# Editing an antibody Fv against a Pam3 gp18 domain protein

The target is the cyanophage baseplate Pam3 plug gp18 domain-containing protein from Hyphomicrobiales.

Target sequence: MSSYEIPIIDVPYQRLKTFLNGVDVALSLNWNDWLGRWSLDVEIDDETRVAGLRLVPGTDLVAGFNLGIGRLVLVDWAGRGGNPGRADLPSGTFRLISMA

Starting Fv, numbered sequentially along each chain: VH: QVQLVQSGAEVKKPGASVKVSCKASGYTFTKYDMHWVRQAPGQGLEWMGRIFVPKGIPKYAPRLQDRVTMTRDTSTSTVYMELSSLRSEDTAVYYCARGGGLLKPSLDVWGQGTTVTVSS VL: DVVMTQSPLSLPVTLGQPASISCKSSQSLVQLFGLATLNWFQQRPGQSPRRLIYKISNRDSGVPDRFSGSGSGTDFTLKISRVEAEDVGVYYCMQETVYTLTFGQGTRLEIK

Folding the sequences together gives this model.
Amino acid sequence: MSSYEIPIIDVPYQRLKTFLNGVDVALSLNWNDWLGRWSLDVEIDDETRVAGLRLVPGTDLVAGFNLGIGRLVLVDWAGRGGNPGRADLPSGTFRLISMA
Amino acid sequence: QVQLVQSGAEVKKPGASVKVSCKASGYTFTKYDMHWVRQAPGQGLEWMGRIFVPKGIPKYAPRLQDRVTMTRDTSTSTVYMELSSLRSEDTAVYYCARGGGLLKPSLDVWGQGTTVTVSS
Amino acid sequence: DVVMTQSPLSLPVTLGQPASISCKSSQSLVQLFGLATLNWFQQRPGQSPRRLIYKISNRDSGVPDRFSGSGSGTDFTLKISRVEAEDVGVYYCMQETVYTLTFGQGTRLEIK
């Protein structure tokens, strides 16, 4: 079973390239100060397939989009509760996990 | 057999930099992360940072983040830790220790340690 | 940072007697999907540290069954049921609830 962590750096916007379930993807993570939330965009073949996904823990963030990239789950690693704040992804309090 | 073998002891002057290597063998290098932990003489253990080996992304201890750099070379299964602007309080034994994979706790295998002495 | 506080810092024990080491965290350490974020390490004189216990209570391979770990929330304990001469050294607890790992100060176990 192929599972791994996607570490997030401490910036309000980042675009990272990774390999999910055999597919090259680019993930963009954005912090929205007004809404107080993180969001995710997914690109495949330089084409945005999904945009503005809210990062919430406990479910496959890309379920139902049929992207072929496996599961992408935000995990409340520290058991803190709630949704991730600005520092919670960079600190590893919540962690983004790729699963096949 | 899983092994982490570190580079030899170093003597440095204040203001210099040191780069310690840690060569892994006996396991799939890219399936685990690597940590660095140091221990000053007579003191406890201090975590310095980790590198997520597959992508080479480091996470540093906040107190050291402006002076430490961690890198890896997947072709040689080697991790490096570089500490700059050395001070006498950086005198310590520096250990690499294997990070666990997903769902496994970290620091299950340790290197032998590298003594770094900072003196004038 | 999550602060880990050990007690006692010095623990003289008679051979064959039990030993108990306490570790307290500044915040709750929560198990996630069966993952415990609290581990115990042993450092014998002149050696690298060695992991003894992971996930609060699981012994690593090759660790004698006289070592046991327990606890929850903020309070954790390492016990040695019968101390042997080879158990001399310093014991550390460590949390990995967040990326910044932190250790307790260490407990020096000695034979008196």
């Amino acid at each position: 079973m192929s599972s791994y962590e996607i570490p997030i750096i401490d910036v309000p916007y980042q675009r990272l390239k990774t390999f999910l379930n055999g597919v090259d993807v680019a993930l963009s993570l954005n912090w929205n100060d007004w809404l107080g939330r993180w969001s995710l965009d997914v690109e495949i073949d330089d084409e945005t397939r999904v945009a503005g996904l809210r990062l919430v823990p406990g479910t496959d963030l890309v379920a139902g989009f049929n992207l072929g990239i496996g599961r992408l789950v935000l995990v409340d690693w520290a058991g803190r509760g709630g949704n991730p704040g600005r520092a919670d992804l960079p600190s590893g309090t919540f962690r983004l996990i790729s699963m096949a | 057999q899983v092994q982490l073998v570190q580079s030899g002891a170093e003597v440095k002057k204040p203001g210099a930099s040191v780069k310690v290597s840690c060569k892994a063998s006996g396991y799939t290098f890219t399936k685990y992360d690597m940590h660095w932990v140091r221990q000053a003489p007579g003191q406890g253990l201090e975590w310095m940072g980790r590198i997520f080996v597959p992508k080479g992304i480091p996470k540093y201890a906040p107190r050291l983040q402006d002076r430490v750099t961690m890198t890896r070379d997947t072709s040689t299964s080697t991790v490096y830790m570089e500490l700059s602007s050395l001070r006498s309080e950086d005198t310590a034994v520096y250990y690499c220790a294997r990070g666990g994979g997903l769902l496994k706790p970290s620091l299950d295998v340790w290197g032998q340690g590298t003594t770094v002495t900072v003196s004038s | 940072d999550v602060v880990m506080t050990q007690s006692p810092l010095s623990l003289p024990v008679t051979l064959g007697q039990p030993a108990s080491i306490s570790c307290k965290s500044s915040q709750s350490l929560v198990q996630l999907f069966g993952l415990a974020t609290l581990n115990w390490f042993q450092q014998r004189p002149g050696q690298s540290p060695r992991r003894l216990i992971y996930k609060i209570s699981n012994r690593d391979s090759g660790v004698p069954d006289r070592f046991s770990g327990s606890g929850s929330g903020t309070d954790f304990t390492l016990k040695i049921s019968r101390v042997e001469a080879e158990d001399v050294g310093v014991y550390y607890c460590m949390q990995e609830t967040v990326y910044t790992l932190t250790f307790g100060q260490g407990t020096r176990l000695e034979i008196k």

All structures and binding effects described here are computed predictions, not laboratory measurements.

## Round 1: heavy-chain F52L

Heavy-chain F52L is predicted to destabilize the complex. In CDR-H2, F52 rests against target E5 and P7, whereas the leucine variant has no reliable placement. Aromatic faces pair well with proline rings, which may be what leucine lacks. The starting design remains the incumbent.

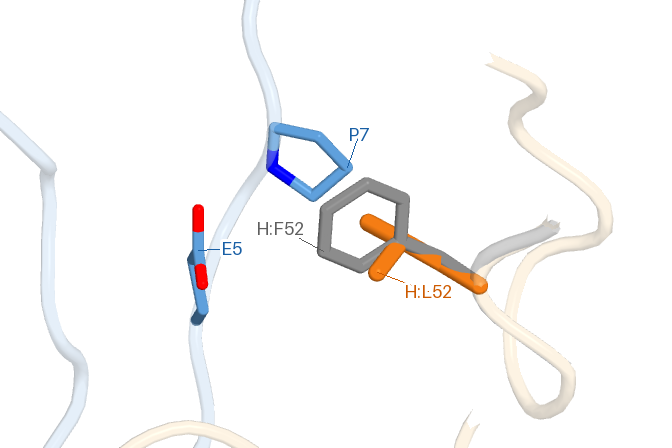
Heavy-chain F52L overlaid on the earlier pose, with the old side chain gray, the new one orange, and target E5 and P7 blue. Only one of the repeated predictions is pictured each time, with dashes for its possible hydrogen bonds; only those that persist from model to model count as bonds in the text.

## Round 2: heavy-chain K55H

Heavy-chain K55H is predicted to stabilize the complex and gives a new incumbent. The CDR-H2 lysine simply lies against target T18. Histidine hydrogen-bonds to T18 and also meets target Y4 and P7, suggesting that a compact, largely neutral ring suits this surface better.

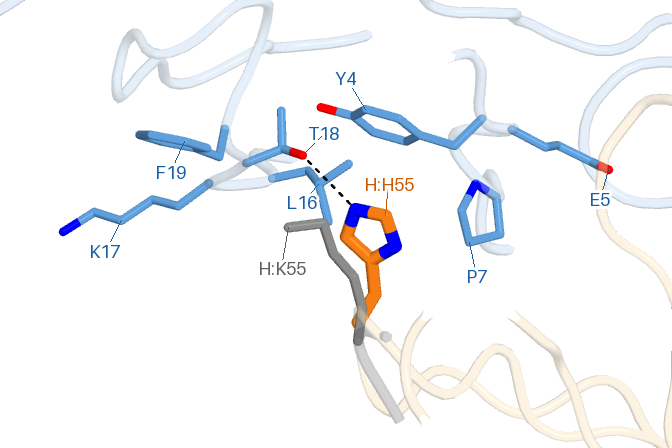
Heavy-chain K55H with target Y4, P7 and T18.

## Round 3: heavy-chain F52V

A large predicted destabilization follows heavy-chain F52V. No dependable binding mode emerges, and the short, branched valine probably cannot cover target E5 and P7 as the phenyl ring does. F52 stays.

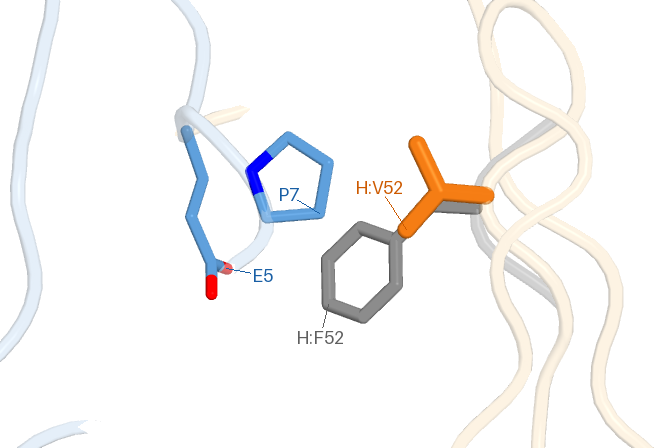
Heavy-chain F52V beside target E5 and P7.

## Round 4: light-chain Y99L

Light-chain Y99L is predicted to destabilize the complex strongly and is dropped. The CDR-L3 tyrosine hydrogen-bonds to target E5, nestles against E5, P90, S91, G92 and R95, and pairs its backbone with that of S91. Leucine offers neither ring nor hydroxyl, a plausible reason why the variant cannot be placed reliably.

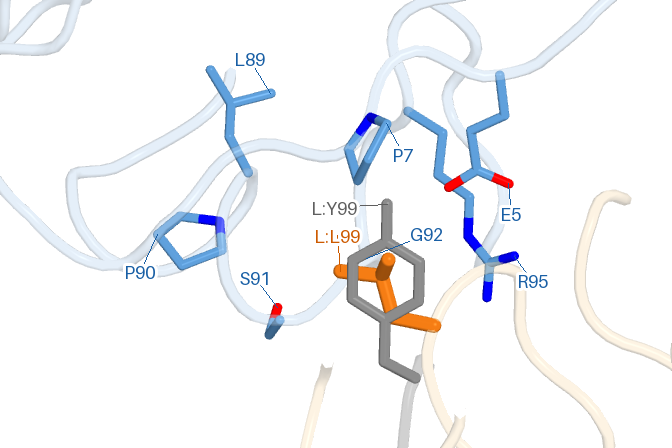
Light-chain Y99L overlaid on the earlier pose, near target E5, P90 and R95.

## Round 5: light-chain T37S

Predicted stability is essentially unchanged by light-chain T37S. The CDR-L1 threonine only grazes target W77, and serine makes no lasting contact, so the lost methyl group appears to matter little. The incumbent stands.

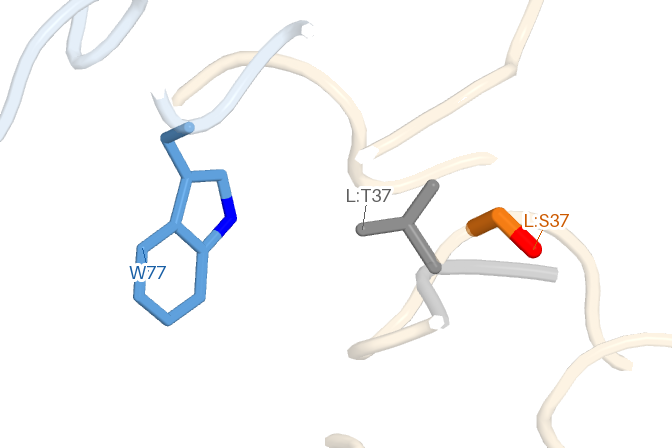
Light-chain T37S with target W77.

## Round 6: heavy-chain H55E + light-chain T37S + V98T

Together, heavy-chain H55E + light-chain T37S + V98T are predicted to stabilize the complex, and all pass into the incumbent. Heavy-chain E55 keeps the hydrogen bond to target T18 and lies against P7 and T18, but leaves Y4. Light-chain S37 loses its brush with target W77, while light-chain T98 skims only target R95, where valine also skims S91, G92 and T93.

Elsewhere, heavy-chain K31 reaches target Y4, and light-chain T97 trades contact with target A78 for backbone hydrogen bonds to W77 and R95. Backbone bonds from light-chain E96 to target W77 and light-chain Y99 to target S91 disappear. No single edit can take the credit.

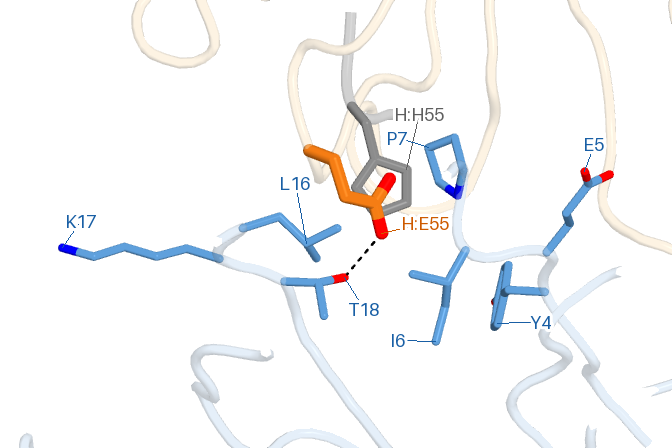
Heavy-chain H55E with target Y4, P7 and T18.

## Round 7: heavy-chain E55K

Restoring lysine through heavy-chain E55K is predicted to destabilize the complex greatly, so E55 stays. Glutamate's contacts with target P7 and T18 give way to an uncertain placement. Positive charge may be unwelcome near target K17, although the starting design docks with this same lysine, so context probably matters too.

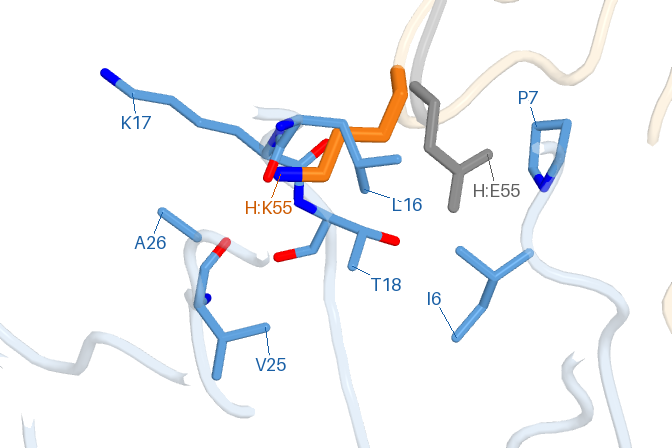
Heavy-chain E55K overlaid on the earlier pose, near target P7, K17 and T18.

## Round 8: heavy-chain F52W

With heavy-chain F52W, the modelled complex is severely destabilized, and the edit is discarded. The variant has no well-defined docking. Aromaticity alone seems insufficient: the indole may be too bulky for the space phenylalanine fills against target E5 and P7.

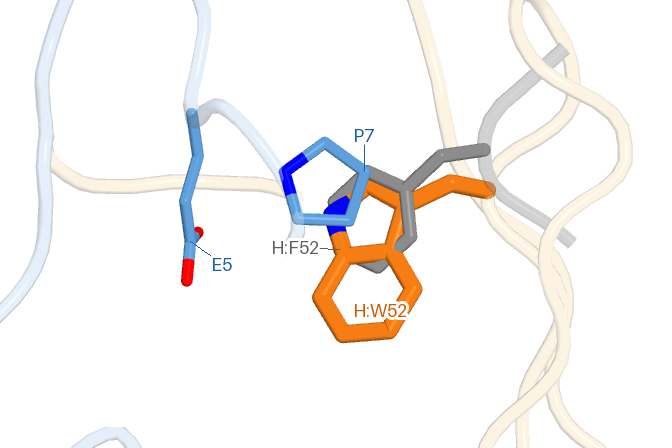
Heavy-chain F52W beside target E5 and P7.

## Round 9: heavy-chain P54V

Heavy-chain P54V stabilizes the predicted complex and joins the incumbent. The CDR-H2 proline only brushes target K17, T18 and F19, while valine settles against T18. Its branched side chain may fit the threonine better, or removing proline may relax the loop.

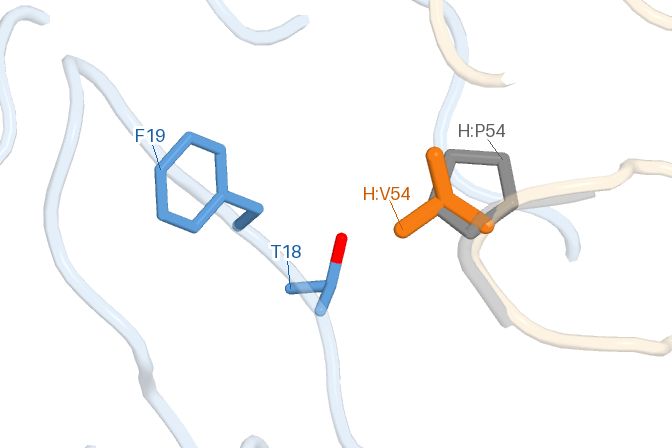
Heavy-chain P54V with target T18 and F19.

## Round 10: light-chain F33M

Light-chain F33M leaves predicted stability about level and is not adopted. In CDR-L1, phenylalanine leans on target V75, but methionine finds no persistent partner. Heavy-chain K31 also loses target Y4. Neither contact appears decisive.

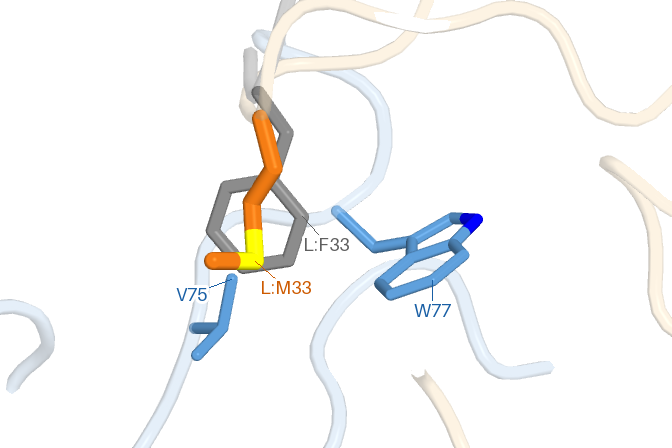
Light-chain F33M with target V75 and W77.

## Round 11: light-chain Y99Q

Destabilization is predicted for light-chain Y99Q, so tyrosine remains. Glutamine preserves the hydrogen bond to target E5 and the contact with G92, but gives up packing against E5, P90, S91 and R95. Heavy-chain R50 also ceases to sit near the like-charged target R95. Apparently, neither that relief nor the hydrogen bond makes up for the ring's broad surface.

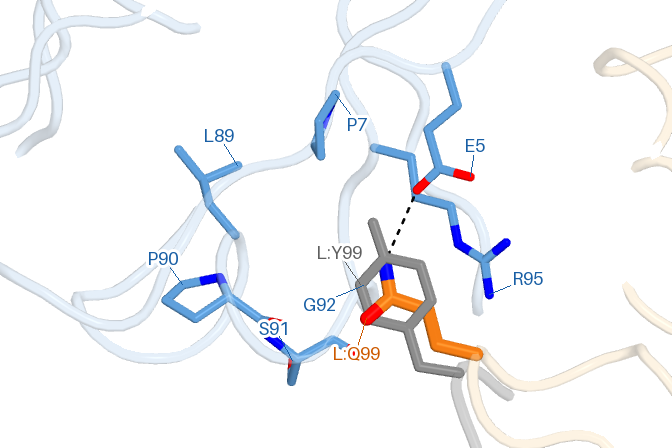
Light-chain Y99Q with target E5, P90, G92 and R95.

## Round 12: light-chain Y99R

Light-chain Y99R is predicted to destabilize the complex sharply and is set aside. No trustworthy arrangement replaces tyrosine's fit among target E5, P90 and R95. Arginine could in principle pair with E5, but its flexibility and repulsion from R95 may outweigh that.

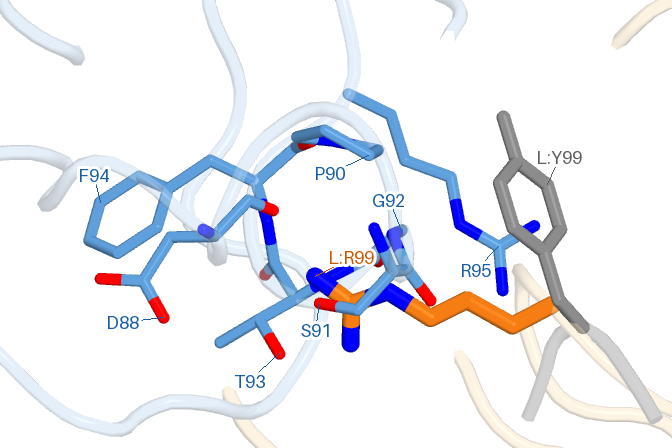
Light-chain Y99R overlaid on the earlier pose, near target P90, S91 and R95.

## Round 13: heavy-chain K59F

For heavy-chain K59F, the prediction is a major destabilization, leaving the incumbent unchanged. This CDR-H2 lysine hydrogen-bonds to the backbone of target I8 and P90. Phenylalanine cannot donate such bonds to carbonyl oxygens, which may explain why the variant's position is unresolved.

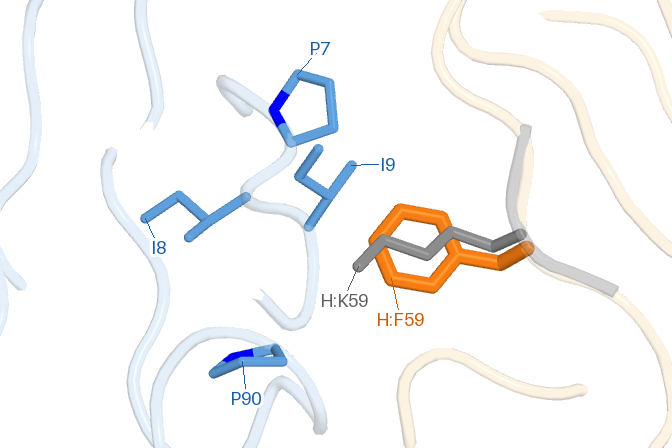
Heavy-chain K59F overlaid on the earlier pose, near target I8 and P90.

## Round 14: heavy-chain E55L

Heavy-chain E55L is predicted to stabilize the complex and is carried forward. Glutamate's contacts with target P7 and T18, including the hydrogen bond, are exchanged for leucine against target I6, and the binder shifts.

Heavy-chain V54 moves from target T18 to Y4, and heavy-chain L102 gains target Y4 and E5. Heavy-chain K31 and I57 lose target Y4 and I9, respectively. The benefit may come from both the nonpolar pairing and the reseating around it.

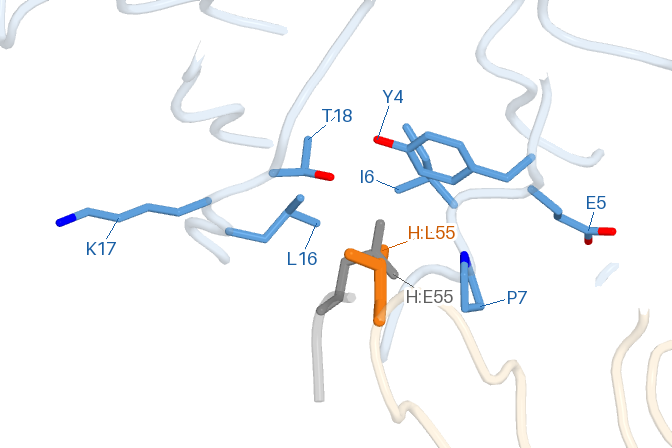
Heavy-chain E55L with target I6, P7 and T18.

## Round 15: heavy-chain L55I

The isomeric edit, heavy-chain L55I, is predicted to destabilize the complex, so leucine stays. Isoleucine keeps target I6 and adds Y4 and P7, but heavy-chain L103 loses target V75. The local contacts do not explain the result; branching nearer the backbone may disturb the fit elsewhere.

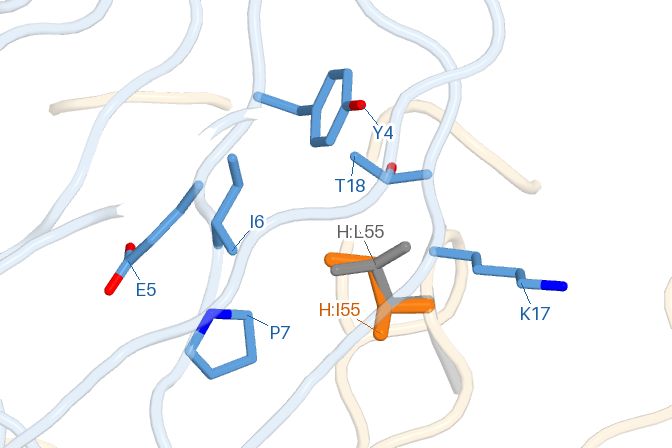
Heavy-chain L55I with target Y4, I6 and P7.

## Round 16: heavy-chain F52I + K59R + light-chain L35I

Combining heavy-chain F52I + K59R + light-chain L35I strongly destabilizes the modelled complex, and none is kept. In the incumbent, these positions respectively engage target E5 and P7, the I8 and P90 backbone, and W77. The variant has no credible docking. Losing heavy-chain F52 is a reasonable suspect given earlier rounds, but the effects cannot be separated.

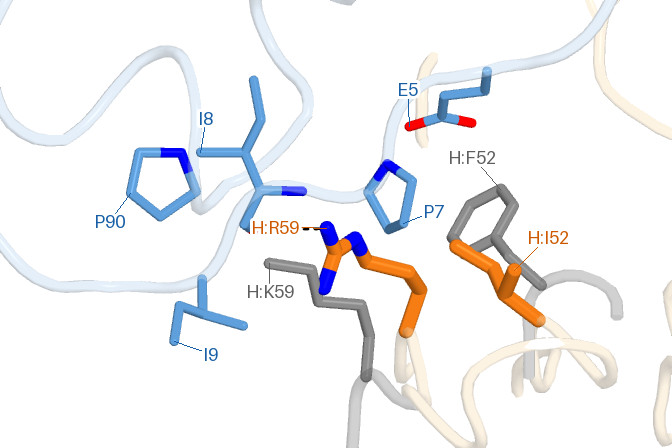
Heavy-chain F52I + K59R with target E5, P7, I8 and P90.

## Round 17: heavy-chain L102E

Heavy-chain L102E is predicted to destabilize the complex severely and is rejected. The CDR-H3 leucine covers target S3, Y4, E5 and I97, whereas glutamate meets only S2. Heavy-chain L55 and I57 gain target P7 and I9, respectively, but heavy-chain L103 loses target V75, and light-chain A36 loses its packing and backbone bond with target W77. A carboxylate is probably costly to bury between the target's acidic E5 and nonpolar I97.

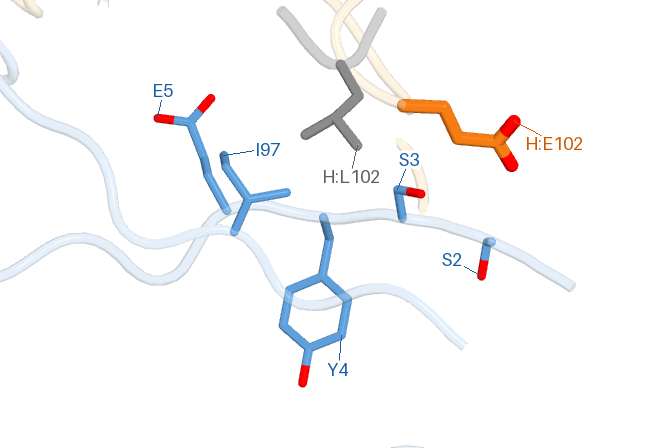
Heavy-chain L102E with target S2, S3, Y4, E5 and I97.

## Round 18: heavy-chain R50W + L102T + light-chain Y99F

A large destabilization is predicted for heavy-chain R50W + L102T + light-chain Y99F, and the incumbent holds. The edits respectively remove a like charge near target R95, shorten the side chain against target Y4 and I97, and delete the hydroxyl that probably bonds to target E5. With simultaneous changes and no reliable bound structure, the cause remains open.

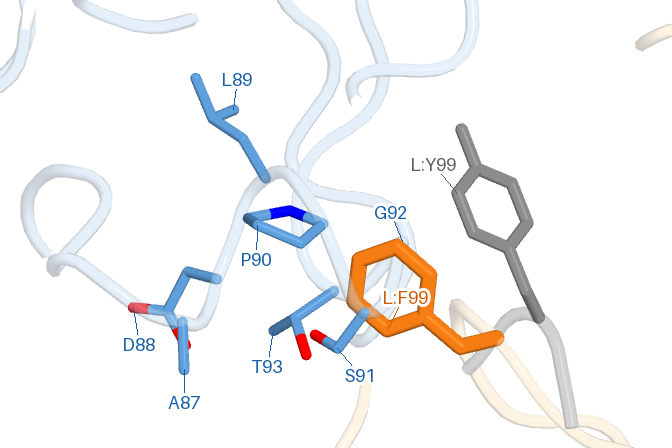
Light-chain Y99F overlaid on the earlier pose, near target P90, S91 and G92.

## Heavy-chain P54V + K55L + light-chain T37S + V98T

The best design is the incumbent from round 14, carrying heavy-chain P54V + K55L + light-chain T37S + V98T. Its interface is confidently modelled, and its complex is predicted to be far more stable than the starting one.

Final Fv: VH: QVQLVQSGAEVKKPGASVKVSCKASGYTFTKYDMHWVRQAPGQGLEWMGRIFVVLGIPKYAPRLQDRVTMTRDTSTSTVYMELSSLRSEDTAVYYCARGGGLLKPSLDVWGQGTTVTVSS VL: DVVMTQSPLSLPVTLGQPASISCKSSQSLVQLFGLASLNWFQQRPGQSPRRLIYKISNRDSGVPDRFSGSGSGTDFTLKISRVEAEDVGVYYCMQETTYTLTFGQGTRLEIK

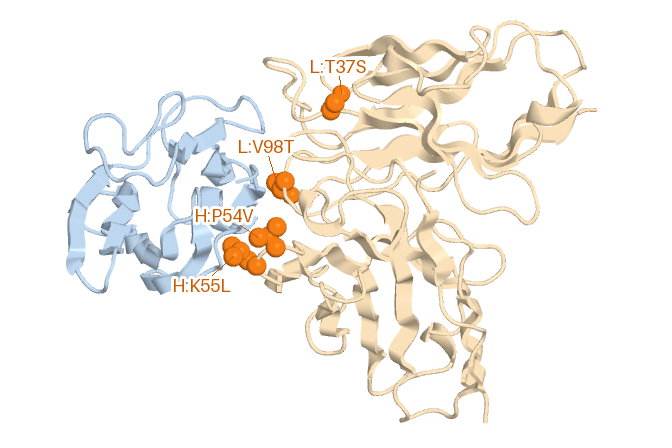
The final complex, with the target pale blue, the binder pale orange, and side chains that differ from the start as orange spheres.

The predictions favor phenylalanine at heavy-chain 52 against target E5 and P7, tyrosine at light-chain 99 spanning target E5, P90 and R95, and lysine at heavy-chain 59 donating hydrogen bonds to the target backbone. They also favor nonpolar side chains along target S3 to I6: valine at heavy-chain 54 and leucine at heavy-chain 55 and 102. Heavy-chain L103 and light-chain L35, A36 and E96 surround target W77, though no round isolates their contributions.

The predictions disfavor shrinking or enlarging heavy-chain F52, removing the ring of light-chain Y99, and replacing the donor at heavy-chain 59 with a phenyl ring. They likewise disfavor lysine or isoleucine at heavy-chain 55 and a negative charge at heavy-chain 102.